Client: What surface does this minibinder cover?

Consultant: A largely hydrophobic patch of helices and loops, edged with charged residues, on a cell wall hydrolase SleB domain-containing protein.

Client: The target sequence is: MAPELAFTLGMLMANVPSLADNPQVTCLTENIYYEARAEPLRGLFAVAEVTNNRVDSKVFKPTTHCGVIYQKYQFSWTAHKYPIREPKMWIRSKAVAMVSYHFGNITETVPDALFFHSGKPLAYHSRLDFIEKIGGHRFYSLKGK

The starting binder is: MAHPRRQGRIEAYLERAAREGVDPEHAARVADKLSAVSGILAAVPFSNESFEELIRELEMRPR

Co-folded model of the target and the binder:
Amino acid sequence: MAPELAFTLGMLMANVPSLADNPQVTCLTENIYYEARAEPLRGLFAVAEVTNNRVDSKVFKPTTHCGVIYQKYQFSWTAHKYPIREPKMWIRSKAVAMVSYHFGNITETVPDALFFHSGKPLAYHSRLDFIEKIGGHRFYSLKGK
Amino acid sequence: MAHPRRQGRIEAYLERAAREGVDPEHAARVADKLSAVSGILAAVPFSNESFEELIRELEMRPR
């Protein structure tokens, strides 16, 4: 995208509430916040990329960010959302979500990643291709990717 | 054009990249990406520290 067009688009988004309050950006912001708010910036982009990759892949049925994020059993926070207690981390998560949703995977941090976890892996993770550990998360793609 | 708040940091990156012998096309691609996202980032109080982190992340990519 040409820099002048991107700058103009950013200014328009800031001045049109419906664009700034896009439900898909909100879902993405929530996921980044609850899963990665304390992570390095690289880790926030990586979580956003997994969501973008899931939307773009045919592996998951939903075709929207809210759909893949709120899909049953994907992210435990969706069942029991706790309050946003760290407004600075929320804003950082929203910035990453806005960039990742509107401009895509500009950092290409975890190419083809479709899964990540913190803590102990589940049994099925051994059937995936490990990509990278970023902060407290390990990221994976499907075998052969 | 970059958002005014970020323009100086993008220019500083380009000066450093030139001094360090970074491929001019790569430095231009990083600067273009930074300029493109700077408008959207103006809609939130995204910190200068985080913007510097983003510069480093984009610089480290081969593309």

Consultant: The binder uses mainly its second and third helices and their adjoining loops. Every structure and binding change here is a computer prediction, not a measurement.

Client: The starting design is our incumbent. What happens with binder alanine 36 to valine plus leucine 54 to glutamate?

Consultant: The pair is predicted to weaken binding greatly. Ala36 only grazes the target, while Leu54, in the third helix, rests against target Phe45. Burying a charge there is probably costly, but the variant cannot be placed reliably and neither substitution is isolated.

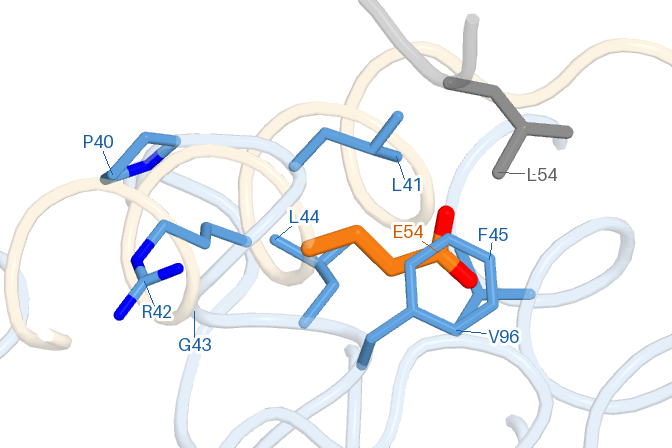
Leucine 54 to glutamate, overlaid on the earlier pose near target Leu41 and Phe45, with the old side chain gray, the new orange and target residues blue. Throughout, dashed lines are the polar contacts of just the one model drawn; only those that persist from model to model count as bonds in the text.

Client: And arginine 63 to methionine?

Consultant: Predicted binding weakens sharply, leaving no dependable pose. Arg63, at the binder's tail, merely brushes target Glu108. Charge attraction may matter, but so light a contact hardly explains the loss.

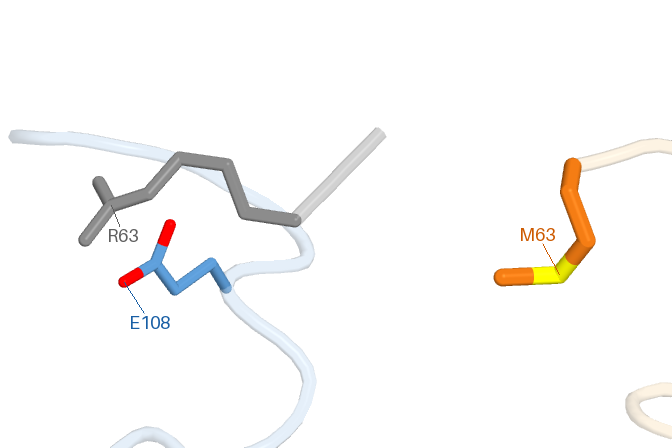
Arginine 63 to methionine, overlaid on the earlier pose beside target Glu108.

Client: What about phenylalanine 46 to valine?

Consultant: This is predicted to weaken binding severely. Phe46, in the loop between the binding helices, lies against target Ala95. Valine may be too short to fill that space, though its placement is uncertain.

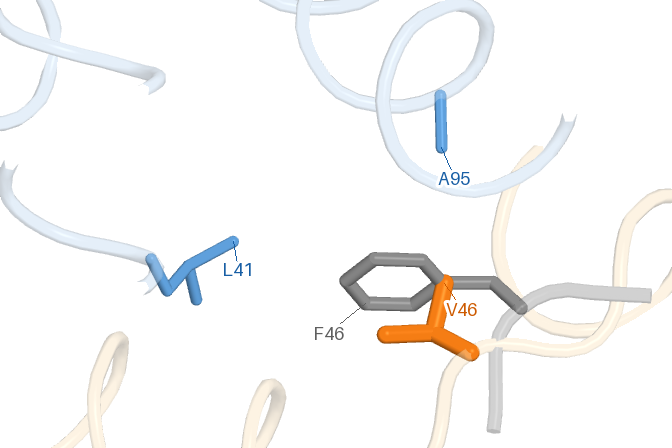
Phenylalanine 46 to valine, overlaid on the earlier pose near target Leu41 and Ala95.

Client: Leucine 54 to valine, alone?

Consultant: Binding is expected to be far weaker, with no clear docking arrangement. Valine stays hydrophobic but is shorter and less suited to a helix, so meeting target Phe45 may require leucine's reach and shape.

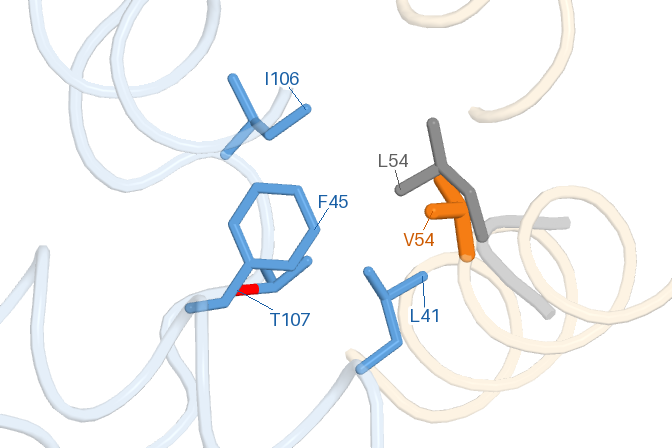
Leucine 54 to valine, overlaid on the earlier pose near target Leu41 and Phe45.

Client: How does arginine 61 to asparagine fare?

Consultant: It is predicted to weaken binding. From the binder's tail, Arg61 hydrogen-bonds to the backbone of target Ile106 and Thr107 and forms a salt bridge with target Glu108. Neutral asparagine, in a different pose, bonds instead to the backbone of target Tyr101 and His102, apparently a poorer exchange.

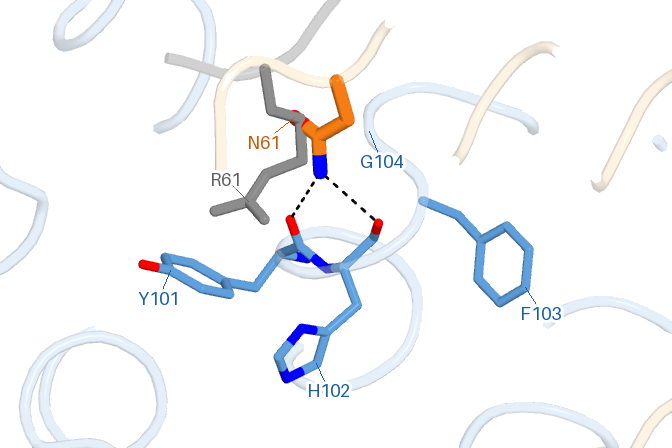
Arginine 61 to asparagine near target Tyr101, His102 and Phe103, with the old binder overlaid on the new pose.

Client: Glutamate 53 to aspartate?

Consultant: Modelled binding weakens greatly. Glu53, in the third helix, leans on target Leu41 and pairs with target Arg92. Aspartate keeps the charge but is a carbon shorter, suggesting that reach matters, although no reliable pose confirms it.

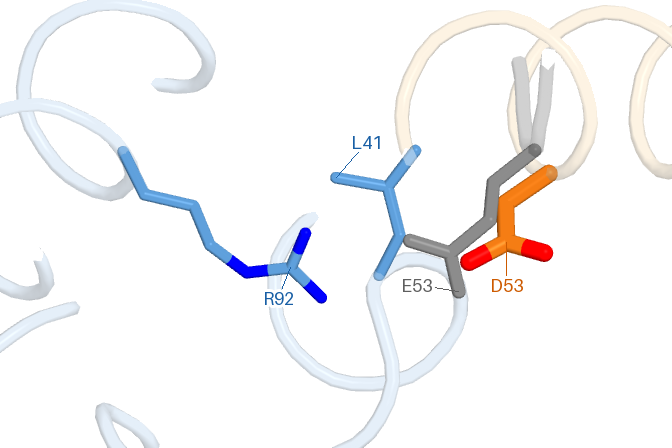
Glutamate 53 to aspartate, overlaid on the earlier pose beside target Leu41 and Arg92.

Client: What does serine 50 to threonine do?

Consultant: It weakens predicted binding. Ser50, early in the third helix, hydrogen-bonds to target Arg92. Threonine retains the hydroxyl, but its extra methyl may disturb the geometry; the resulting pose is uncertain.

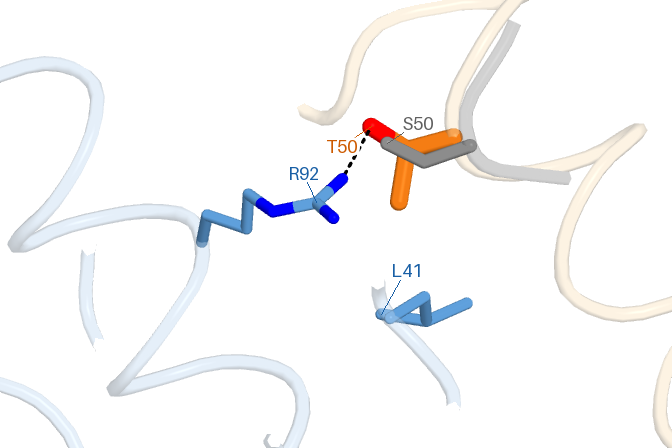
Serine 50 to threonine beside target Leu41 and Arg92.

Client: This round pairs histidine 26 to arginine with arginine 61 to alanine.

Consultant: Predicted binding is essentially unchanged, so the incumbent stays. Position 26 has no lasting target contact either way. Ala61 still touches target Thr107 but loses the hydrogen bonds and salt bridge, while binder Pro62 meets target Glu108. Arginine therefore looks replaceable here.

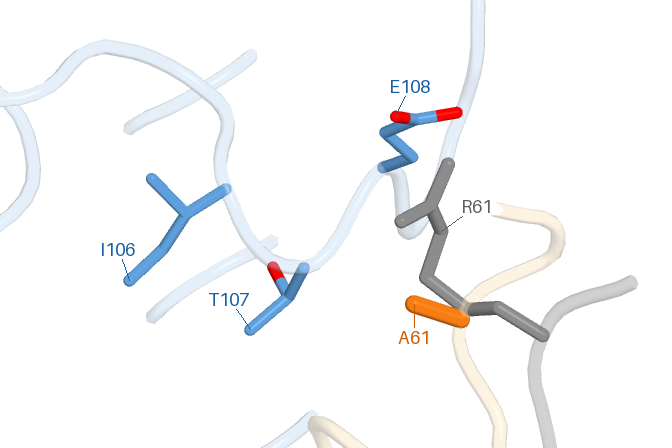
Arginine 61 to alanine beside target Ile106, Thr107 and Glu108.

Client: Valine 30 to isoleucine?

Consultant: A large weakening is predicted, without a trustworthy pose. Val30, in the second helix, has no persistent target partner, so contacts don't explain this. Extra bulk might disturb the binder's own fold.

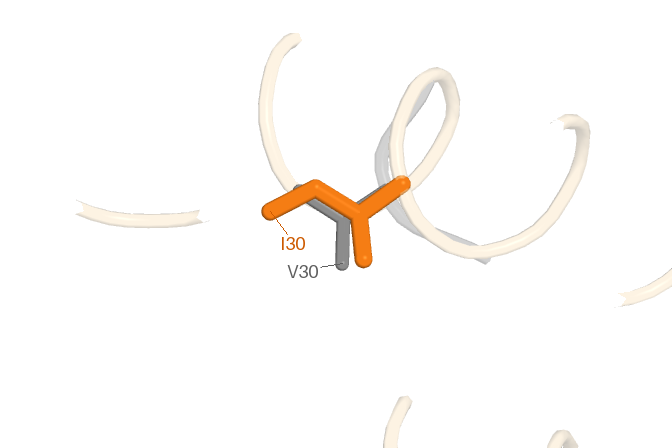
Valine 30 to isoleucine, overlaid on the earlier pose, with no target residue close enough to draw.

Client: And glutamate 57 to valine?

Consultant: This is predicted to strengthen binding greatly and becomes the incumbent. The third-helix position gives up its salt bridge with target Arg42, yet valine still touches that residue and adds target Leu41 and Thr107. Compact nonpolar packing seems worth more here than the charge pair. Elsewhere, binder Met60 meets target Arg42 and binder Lys33 pairs with target Glu108, while binder Arg61 loses its packing.

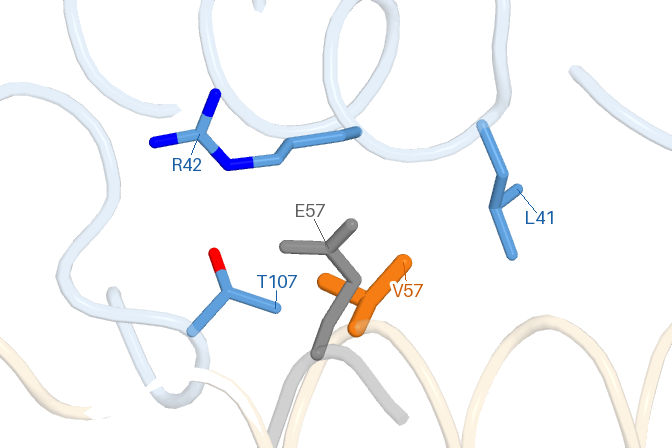
Glutamate 57 to valine among target Leu41, Arg42 and Thr107.

Client: With Val57 retained, what about glycine 39 to tyrosine plus glutamate 53 to tryptophan?

Consultant: Together they weaken computed binding drastically, and the binder has no settled placement. Gly39 makes no regular target contact, whereas Glu53 now bonds to the backbone of target Leu41 as well as pairing with target Arg92. Bulky tryptophan cannot supply that charge, though tyrosine may share the blame.

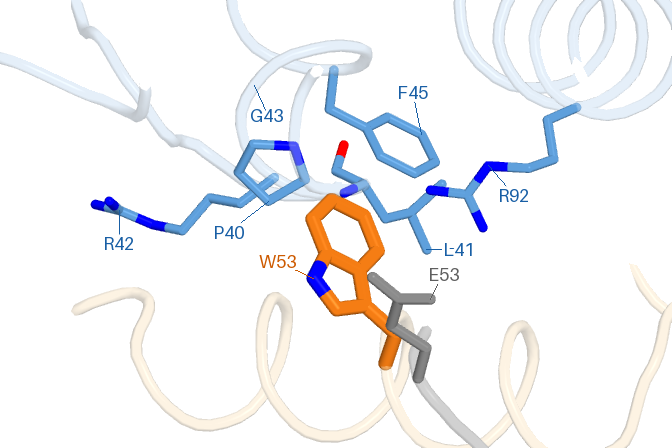
Glutamate 53 to tryptophan, overlaid on the earlier pose near target Leu41, Phe45 and Arg92.

Client: The binder's leucine 41 to aspartate?

Consultant: Much weaker binding is expected. This second-helix leucine covers target Ala95 and Val99, which offer a carboxylate nothing in return for shedding water. That plausibly explains why no convincing pose emerges.

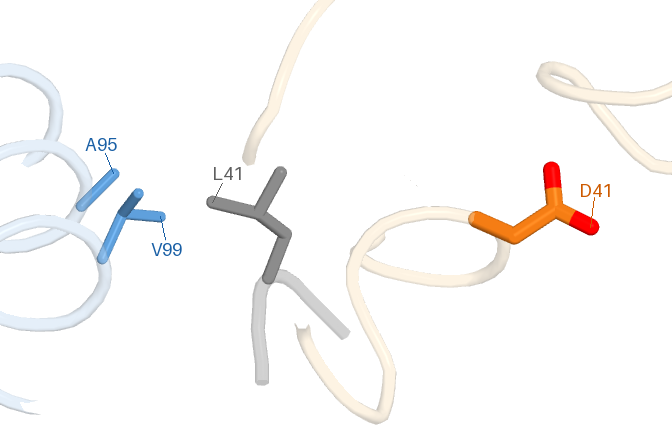
Binder leucine 41 to aspartate, overlaid on the earlier pose beside target Ala95 and Val99.

Client: What about serine 50 to threonine on this incumbent?

Consultant: Here it is predicted to weaken binding greatly. Both side chains only skim target Leu41 and Arg92, but binder Lys33 loses its salt bridge and binder Phe46 leaves target Ala95. The added branch may act indirectly, by nudging the helix.

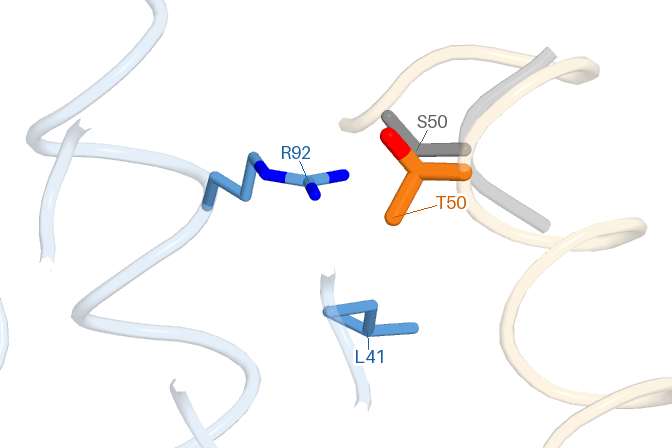
Serine 50 to threonine near target Leu41 and Arg92.

Client: Glutamate 53 to isoleucine?

Consultant: Predicted binding weakens steeply, and the pose is unresolved. Isoleucine could in principle rest against target Leu41, but its side chain can neither hydrogen-bond to that backbone nor pair with target Arg92.

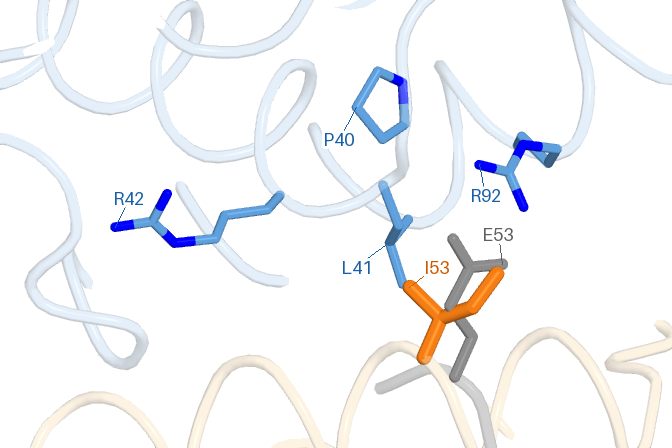
Glutamate 53 to isoleucine, overlaid on the earlier pose near target Leu41, Arg42 and Arg92.

Client: How about valine 57 to leucine?

Consultant: That is predicted to weaken binding. Leucine keeps target Leu41 and Arg42 but trades target Thr107 for target Phe45. Since both side chains are nonpolar, valine's compact shape probably fits better.

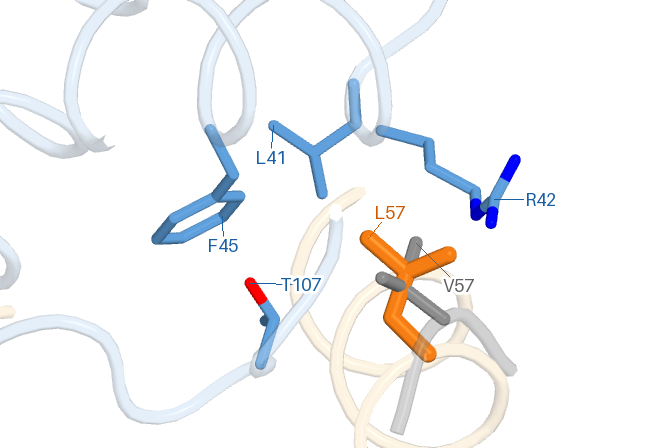
Valine 57 to leucine among target Leu41, Arg42, Phe45 and Thr107.

Client: Glutamate 53 to lysine?

Consultant: Binding comes out far weaker in the prediction, with no credible pose. Reversing the charge would replace attraction to target Arg92 with repulsion. Taken with aspartate and isoleucine, this suggests that both length and negative charge matter.

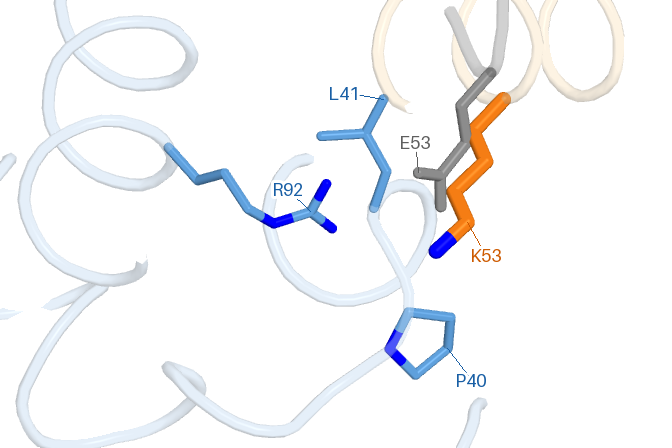
Glutamate 53 to lysine, overlaid on the earlier pose near target Pro40, Leu41 and Arg92.

Client: Proline 45 to glycine?

Consultant: It is predicted to strengthen binding, giving a new incumbent. Pro45 sits against target Ile91, which glycine scarcely reaches. However, binder Phe46 and Leu54 both gain contact with target Leu41, and binder Met1 meets target Phe7. A more flexible loop may let its neighbours settle closer.

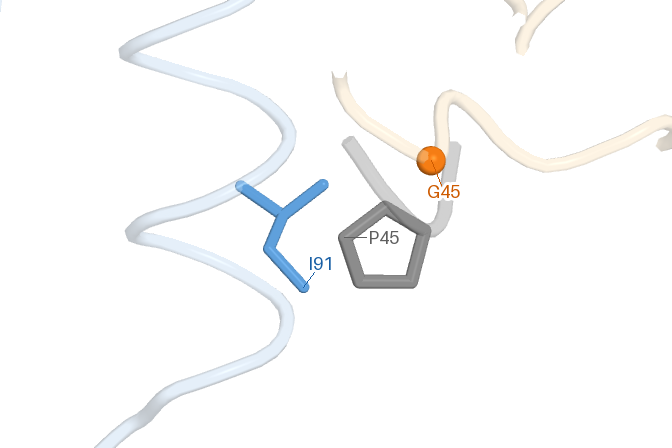
Proline 45 to glycine beside target Ile91.

Client: Keeping Gly45, this round combines isoleucine 40 to tyrosine and serine 50 to threonine.

Consultant: Modelled binding weakens greatly. In the second helix, Tyr40 keeps isoleucine's contacts with target Met98 and Phe103 and adds target Leu19 and Val99, but the pose shifts. Thr50 loses the hydrogen bond to target Arg92, binder Val37 leaves target Val99, and binder Phe46 leaves target Leu41. Threonine alone is unfavorable in earlier rounds, so tyrosine's own effect remains unclear.

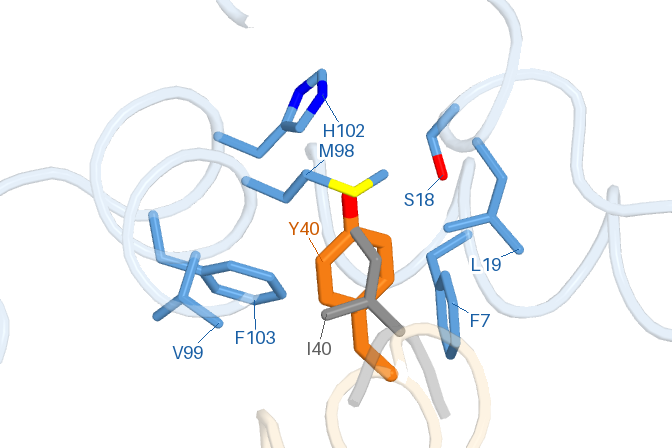
Isoleucine 40 to tyrosine among target Leu19, Met98, Val99 and Phe103.

Client: And arginine 6 to phenylalanine with arginine 61 to serine?

Consultant: The pair is predicted to strengthen binding, and both are kept. Neither arginine holds a stable target contact in the incumbent, nor does the new Phe6. Ser61 touches target Thr107 and hydrogen-bonds to its backbone, while binder Arg63 gains a salt bridge with target Glu108. Binder Met1 and Leu41 lose target Phe7 and Val99, respectively. Small, polar serine may seat the tail better, but the credit cannot be divided.

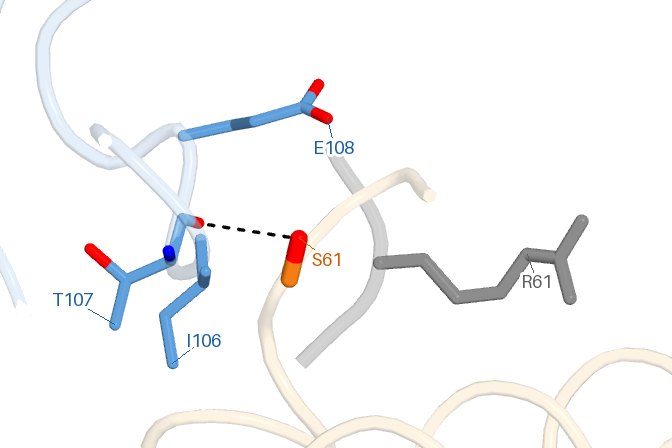
Arginine 61 to serine beside target Ile106, Thr107 and Glu108.

Client: Which design ranks highest overall?

Consultant: The one carrying Phe6, Gly45, Val57 and Ser61, with a confidently modelled interface and far stronger predicted binding than the start. Its sequence is: MAHPRFQGRIEAYLERAAREGVDPEHAARVADKLSAVSGILAAVGFSNESFEELIRVLEMSPR

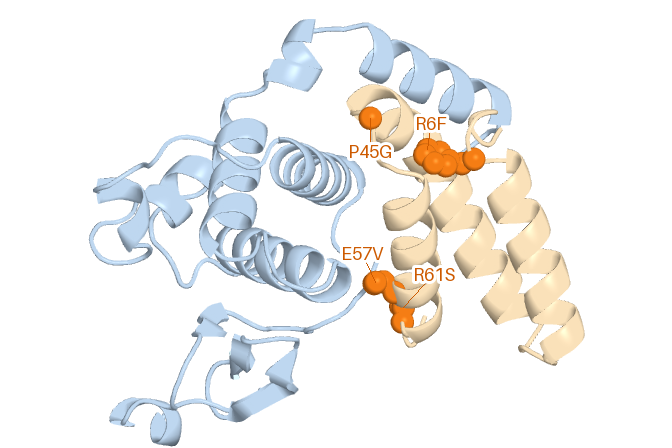
The whole final complex, target pale blue and binder pale orange, with side chains that differ from the start as orange spheres.

Client: So what does this target want from a binder?

Consultant: The predictions favor a closely fitted hydrophobic face. Binder Val37, Ile40 and Val44 cover the target helix from Lys94 to Phe103. Aromatic Phe46, full-length Leu54 and compact Val57 on the binder gather around target Leu41, with flexible Gly45 in the binder's loop, while binder Leu58 covers target Ile106 and Thr107.

They also favor precise polar partners: binder Ser50 and Glu53 for target Arg92, binder Arg63 for target Glu108 and, more tentatively, binder Ser61 for the backbone of target Thr107.

On the binder, they argue against acidic residues at 41 and 57, shortening 46 or 54, threonine at 50, leucine at 57, isoleucine at 30, and changing the length or charge of Glu53.